# A nanobody against PDZ and LIM domain protein 2

The surface this binder covers combines a short stretch of strand, its neighboring loops and the tail of the chain, with nonpolar side chains lying among polar and acidic ones. The target is the PDZ domain of PDZ and LIM domain protein 2, joined to a C-terminal peptide from nonstructural protein 1.

Target sequence: MALTVDVAGPAPWGFRITGGRDFHTPIMVTKVAERGKAKDADLRPGDIIVAINGESAEGMLHAEAQSKIRQSPSPLRLQLDRSTIESEV

Starting nanobody: EVQLQASGGGLVQAGGSLRLSCAASGSIPSNTWMAWYRQSPGKERELVAKSMLEVSLYADSVKGRFTISNDAAKNTVDLQMNSLKPEDTAVYYCNAREVPLSPSERPTKQVWGQGTQVTVSS

A model of the two together, with the target as the first chain:
């Protein structure tokens, strides 16, 4: 499921990521702080980040994605591919 | 071409436990959701649990009772099912689905295993 979330600033955003081109895996949210700005925006573990502030995350190194998120102005806009529980068509 | 083999099903009383195992015949790319689905007669196949890297996701009906885990040494994805209920009776299927690293990659590769029957009696 494709969707966009806006995480209200300023940093810290309250989530962690894994992956990147250097790991041959998608950039994926691993942890969302229970009392943080990402939680308030309904960011969830397992969300795959496909764009950060309109810039495609395809091909980003892990450190690049971390830097763009850390240095983002408010809001941090993330385009996501979210895994759903529903049956796949 | 990877093949998946599900095993571990059987007959168990309500409140009991079973462990399902999904063995892969080859290497599974890291960008892959490994999943367990289930299907009861006359119903649609539903997702039970899925895992990629350090993330595990569960259907609400099984949260707190089922645990999905990867064993890289055995090249398996297991589903530990505790506190089983008659409603958990179904054929359970293992699935692997790659997440494309590039938007231009199509189609997404997906592989299904053969089902293993789980029957929970009252």
């Amino acid at each position: 499921m494709a969707l966009t979330v806006d995480v209200a600033g300023p940093a810290p955003w309250g989530f962690r990521i894994t992956g990147g081109r250097d790991f041959h895996t998608p950039i994926m949210v691993t942890k969302v702080a229970e009392r943080g700005k990402a939680k308030d925006a309904d960011l969830r573990p397992g969300d795959i980040i496909v764009a950060i502030n309109g810039e495609s995350a395809e091909g980003m190194l892990h450190a690049e994605a971390q830097s763009k998120i850390r240095q983002s102005p408010s809001p941090l806009r993330l385009q996501l591919d979210r895994s759903t529980i529903e049956s796949e068509v | 071409e990877v093949q998946l083999q599900a095993s571990g099903g059987g007959l168990v009383q309500a409140g009991g436990s079973l462990r399902l195992s999904c063995a892969a015949s080859g290497s599974i790319p890291s960008n892959t959701w490994m999943a367990w689905y289930r299907q009861s007669p006359g119903k649609e196949r539903e997702l039970v649990a899925k895992s990629m890297l350090e993330v595990s996701l569960y259907a609400d009906s099984v949260k707190g009772r089922f645990t999905i885990s990867n064993d890289a040494a055995k090249n398996t994805v297991d589903l530990q099912m505790n506190s089983l209920k008659p409603e958990d009776t179904a054929v359970y299927y293992c699935n692997a689905r790659e997440v494309p690293l590039s938007p231009s990659e199509r189609p997404t590769k997906q592989v299904w295993g053969q089902g293993t029957q789980v029957t929970v009696s009252s």

Every structure and outcome here is a computed prediction, untested by experiment. Positions run sequentially along each chain and follow no antibody numbering scheme. Each mutant is made from the best design so far, the incumbent, and compared with it. All substitutions are in the binder.

## R to T at position 97 and S to D at position 102

Does this double mutant improve binding to the target? No, it is predicted to be a regression.

In the incumbent's CDR3, R97 forms a salt bridge with target E88, and S102 hydrogen-bonds to target E58. The mutant cannot be placed reliably on the target. Removing a positive charge near one glutamate and adding a negative charge near another could both hurt, but their effects cannot be separated. Neither substitution is kept.

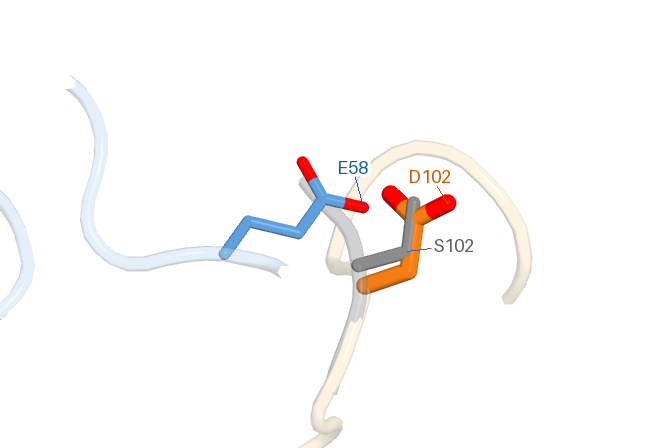
S to D at position 102 near target E58, with the old side chain in gray, the new one in orange and target residues in blue. The close-ups each come from a single predicted structure, whose polar contacts are dashed; the description keeps to bonds found in a majority of the models.

## M to L at position 52

Which binds more strongly, this mutant or the incumbent? The incumbent is predicted to.

Binder M52, in CDR2, rests against target M28. With leucine, no dependable binding arrangement emerges. Both side chains are nonpolar, so the unbranched, flexible shape of methionine may be what suits this spot. M52 stays.

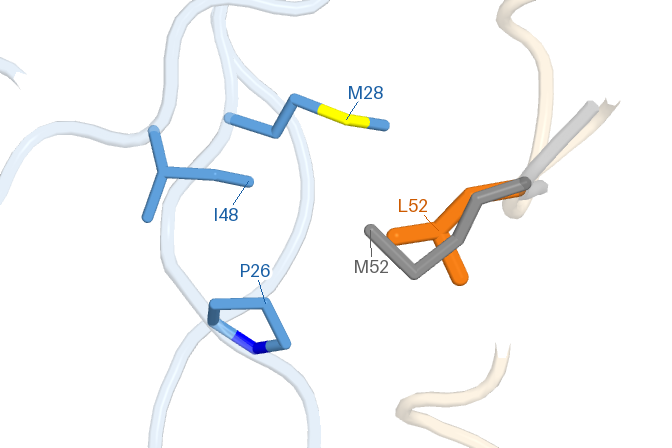
M to L at position 52, with target P26, M28 and I48.

## S to R at position 102

Does this substitution raise binding? It doesn't; predicted binding is flat.

Serine's hydrogen bond to target E58 gives way to a salt bridge, with the arginine also lying against that glutamate. The charges match, but an exposed ion pair may only just repay the cost of shedding water and restraining a long side chain. S102 stays.

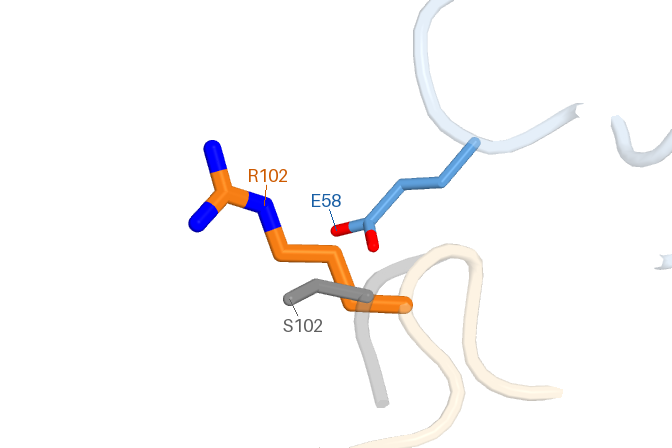
S to R at position 102, with target E58.

## P to V at position 103

Does this substitution make the complex less stable? No, its computed stability is about the same.

Binder P103, in CDR3, sits against target E58, whereas valine only grazes it. Neither the proline ring nor its small contact seems to contribute much more than valine can. The incumbent stands.

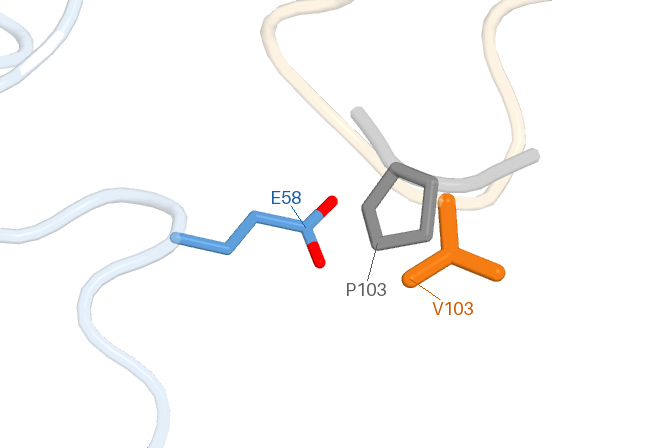
P to V at position 103, with target E58.

## P to F at position 103

Suppose phenylalanine goes here instead: what happens to binding? It is predicted to improve.

Proline reaches only target E58, but F103 lies against V50, A57 and E58, and makes a backbone hydrogen bond to E58. The large ring probably helps by covering nonpolar surface that proline and valine cannot reach. Elsewhere, binder V55 picks up target P45, while the salt bridge from binder R97 to target E88 disappears. This mutant becomes the incumbent.

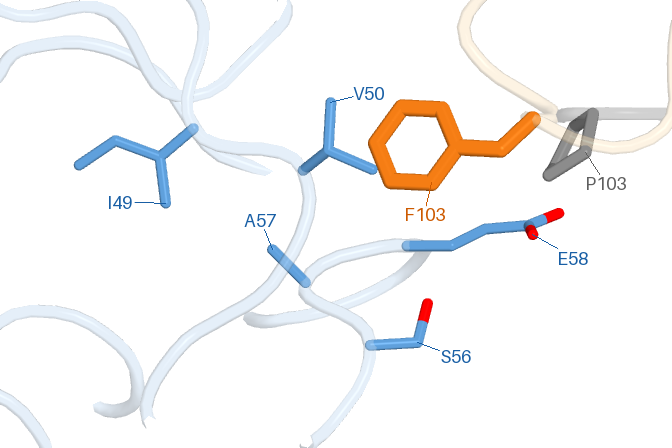
P to F at position 103, with target I49, V50, S56, A57 and E58.

## R to K at position 97

Does this mutant gain or lose affinity? Neither; its predicted affinity is unchanged.

In the present incumbent, R97 has no lasting contact with the target, and lysine finds none either. The exchange preserves the positive charge, so it says little about whether that charge matters. R97 stays.

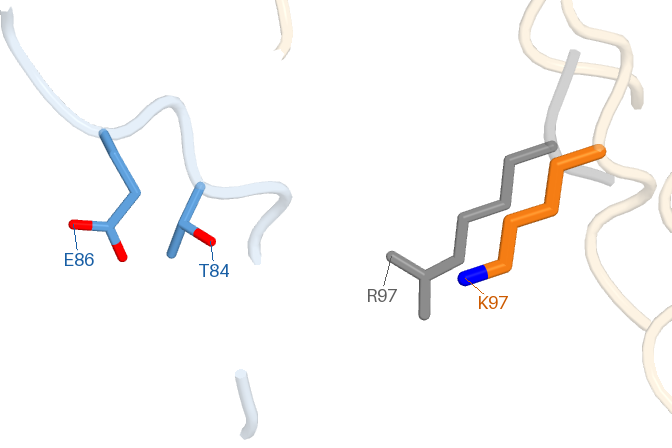
R to K at position 97, with target T84 and E86.

## L to M at position 53

Is this mutant an improvement? No, modelled binding is neither better nor worse.

Binder L53, in CDR2, contacts target T25 and M28. Methionine keeps T25 but trades M28 for T18, and binder W33 loses touch with target S83. The result looks like one modest set of contacts exchanged for another, and leucine is retained.

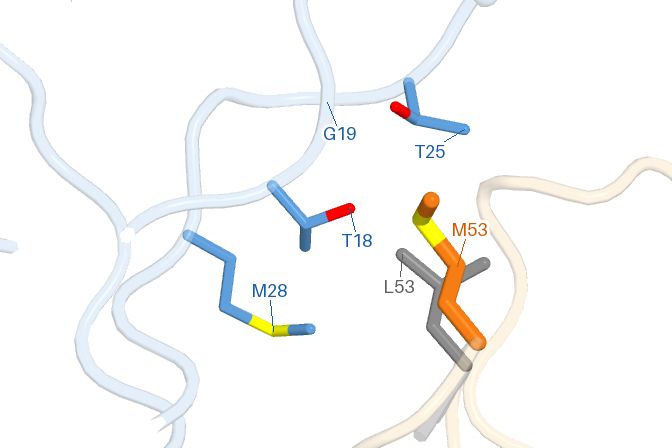
L to M at position 53, with target T18, G19, T25 and M28.

## M to F at position 52

How does this mutant rank against the incumbent? The incumbent is expected to bind more strongly.

Phenylalanine keeps methionine's contact with target M28 and adds P26, but binder F103 loses target A57. A rigid ring here may shift the binder enough to spoil the fit elsewhere. Since leucine also fares worse, shape appears to count for more than nonpolar character alone. M52 stays.

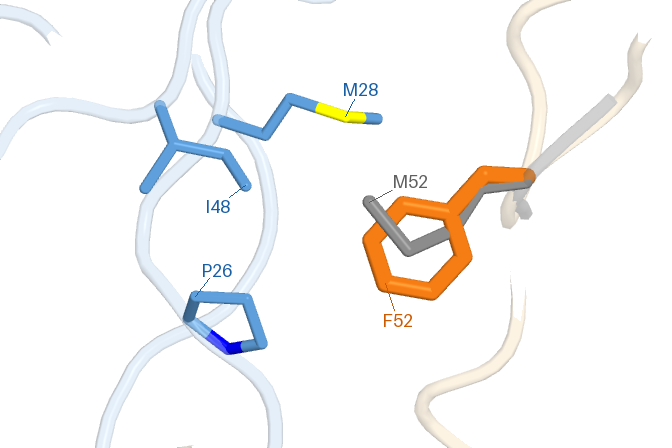
M to F at position 52, with target P26, M28 and I48.

## E to P at position 54

Does this substitution raise binding? According to the prediction, it does.

Both glutamate and proline at this CDR2 position lie against target T30. Around them, binder M52 gains target P26 and R97 recovers its salt bridge with target E88, while binder W33 loses target S83 and L53 loses target T25 and M28. These mixed changes do not settle the cause. Proline may steady the loop, or removing a charge may make contact with T30 less costly. The mutant becomes the incumbent.

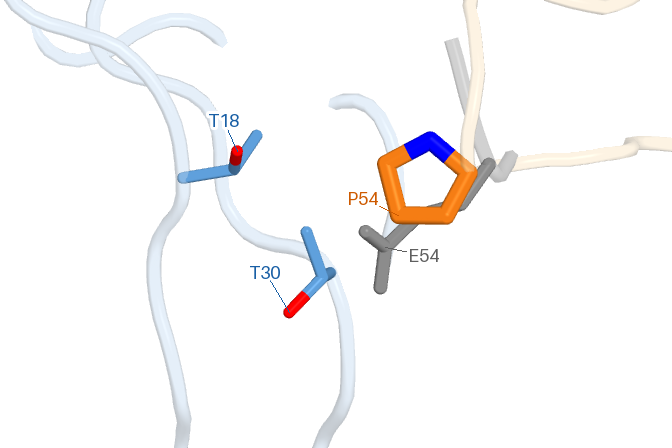
E to P at position 54, with target T18 and T30.

## L to S at position 101

Does this substitution destabilize the complex? Yes, the association is predicted to be far less stable.

Binder L101, in CDR3, nestles against the target loop of H24, T25 and P26. Serine gives up that contact and merely brushes target E58. A small polar side chain presumably cannot cover the loop as leucine does. L101 stays.

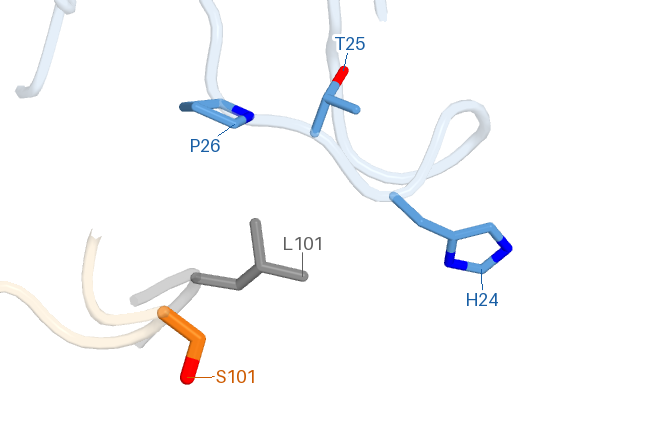
L to S at position 101, with target H24, T25 and P26.

## S to P at position 30 and T to V at position 108

What happens to binding if both substitutions are introduced? It is expected to improve.

In CDR1, S30 only skims target F23, H24 and T25, whereas P30 settles against T25. Position 108, in CDR3, has no consistent target contact as either threonine or valine. The proline offers the more visible explanation, but neither substitution is tested alone, so the gain belongs to the pair. Both are carried forward.

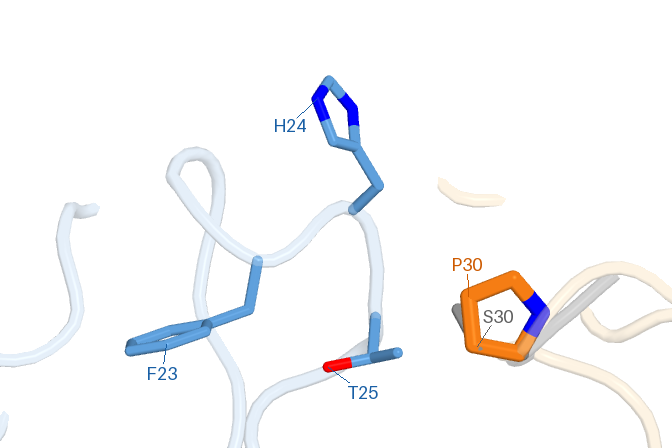
S to P at position 30, with target F23, H24 and T25.

## P to N at position 107

Does this mutant gain or lose affinity? It gains predicted affinity.

Neither proline nor asparagine at this CDR3 position makes a persistent contact with the target. However, binder V99 now reaches target P26. The effect is probably indirect, with a freer backbone letting the loop sit differently. N107 joins the incumbent.

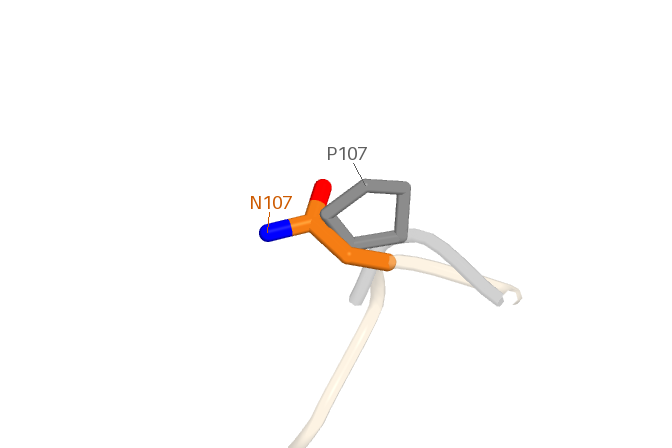
P to N at position 107, with no target residue near enough to be drawn.

## L to I at position 101

Does isoleucine here improve binding? No, the prediction is a regression.

Leucine's fit against target H24, T25 and P26 dwindles to glancing contact with H24 and E58. Isoleucine is the same size but branches closer to the backbone. Together with the serine mutant, this suggests that the site needs both nonpolar bulk and leucine's shape. L101 stays.

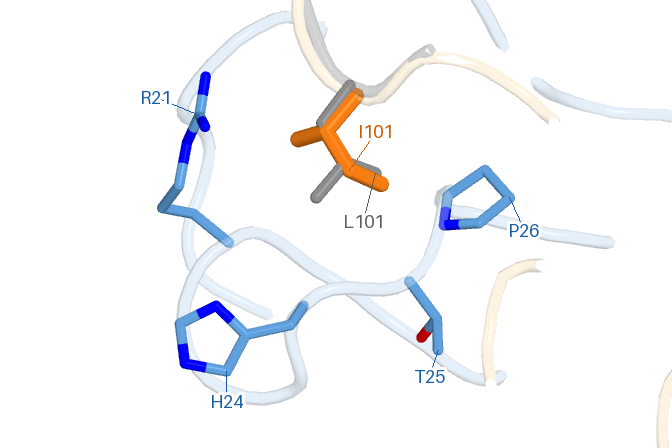
L to I at position 101, with target R21, H24, T25 and P26.

## F to P at position 103

Which binds more strongly, this reversion or the incumbent? The incumbent does, in the prediction.

Proline still touches target E58, but the contacts with V50 and A57 and the backbone hydrogen bond to E58 are gone. Binder S102 also loses its hydrogen bond to E58. The phenylalanine evidently still helps after the intervening substitutions, and it is retained.

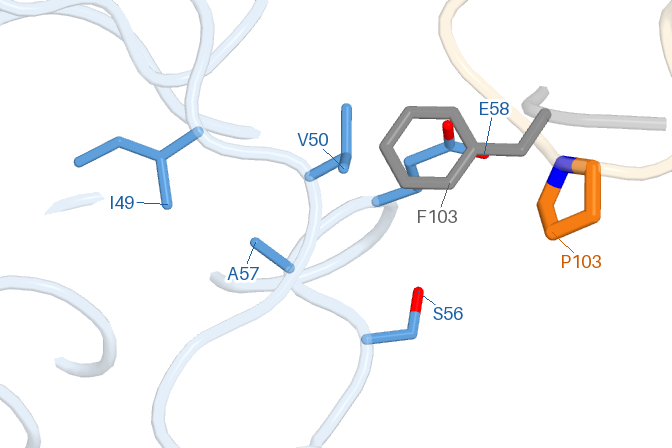
F to P at position 103, with target I49, V50, S56, A57 and E58.

## S to G at position 102 and F to Y at position 103

Does this pair raise binding? It doesn't; it lowers predicted binding.

Glycine lacks serine's hydrogen bond and hardly meets target E58. Tyrosine keeps the backbone hydrogen bond to E58 but loses phenylalanine's close fit against target V50, A57 and E58. Its hydroxyl may suit that patch poorly, or glycine may loosen the loop; this mutant cannot distinguish the two. Neither substitution is kept.

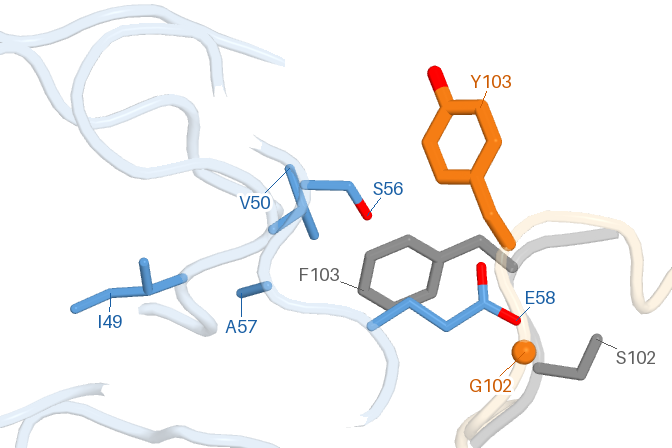
F to Y at position 103 and S to G at position 102, with target I49, V50, S56, A57 and E58.

## W to L at position 33

Does this substitution make the association less stable? Yes, it is modelled as much less stable.

Binder W33, in CDR1, presses against target M28. Leucine makes only faint contact with target P26, M28 and I48, and the nanobody docks differently. The broad tryptophan ring probably helps set the orientation of the whole binder. W33 stays.

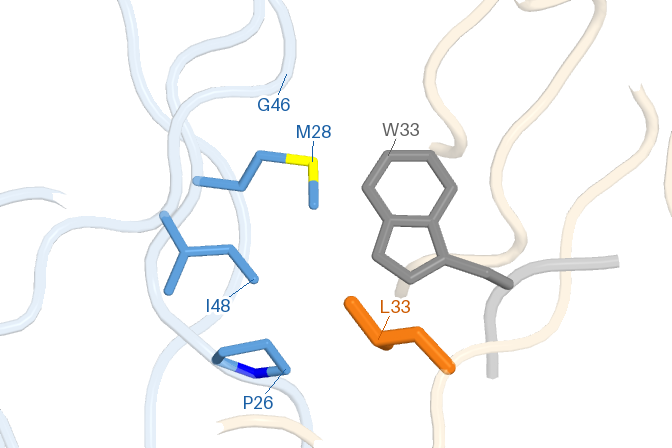
W to L at position 33, with target P26, M28, G46 and I48.

## The resulting design

The best design carries S to P at position 30, E to P at position 54, P to F at position 103, P to N at position 107 and T to V at position 108. It is predicted to bind far better than the starting nanobody, with a confidently modelled interface.

Final sequence: EVQLQASGGGLVQAGGSLRLSCAASGSIPPNTWMAWYRQSPGKERELVAKSMLPVSLYADSVKGRFTISNDAAKNTVDLQMNSLKPEDTAVYYCNAREVPLSFSERNVKQVWGQGTQVTVSS

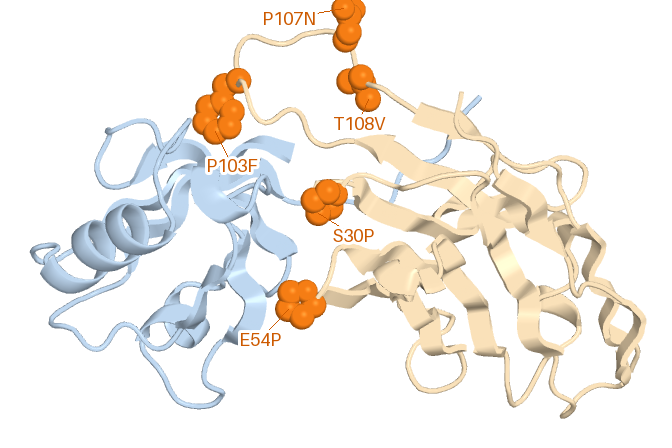
The final complex, with the target in pale blue, the binder in pale orange and the side chains that differ from the start as orange spheres.

## What this target wants from a binder

The predictions favor well-shaped nonpolar side chains in three places. Around target M28, they favor a large ring at binder position 33 and a flexible methionine at 52, with V55 alongside. Against the target's H24 to P26 loop, they favor leucine at 101, with binder P30 and V99 also touching that loop. Over target V50, A57 and E58, they favor phenylalanine at 103.

In polar contacts, binder K50 hydrogen-bonds to target S83, and either serine or arginine at 102 can engage target E58. Loop shape may matter too, given the preference for proline at 54 and asparagine at 107.

The predictions argue against shrinking binder W33 or F103, making position 101 small and polar, and assuming that similar nonpolar residues are interchangeable at 52 or 101. Aspartate or glycine at 102, threonine at 97 and tyrosine at 103 also call for caution, although each is tested only as part of a pair.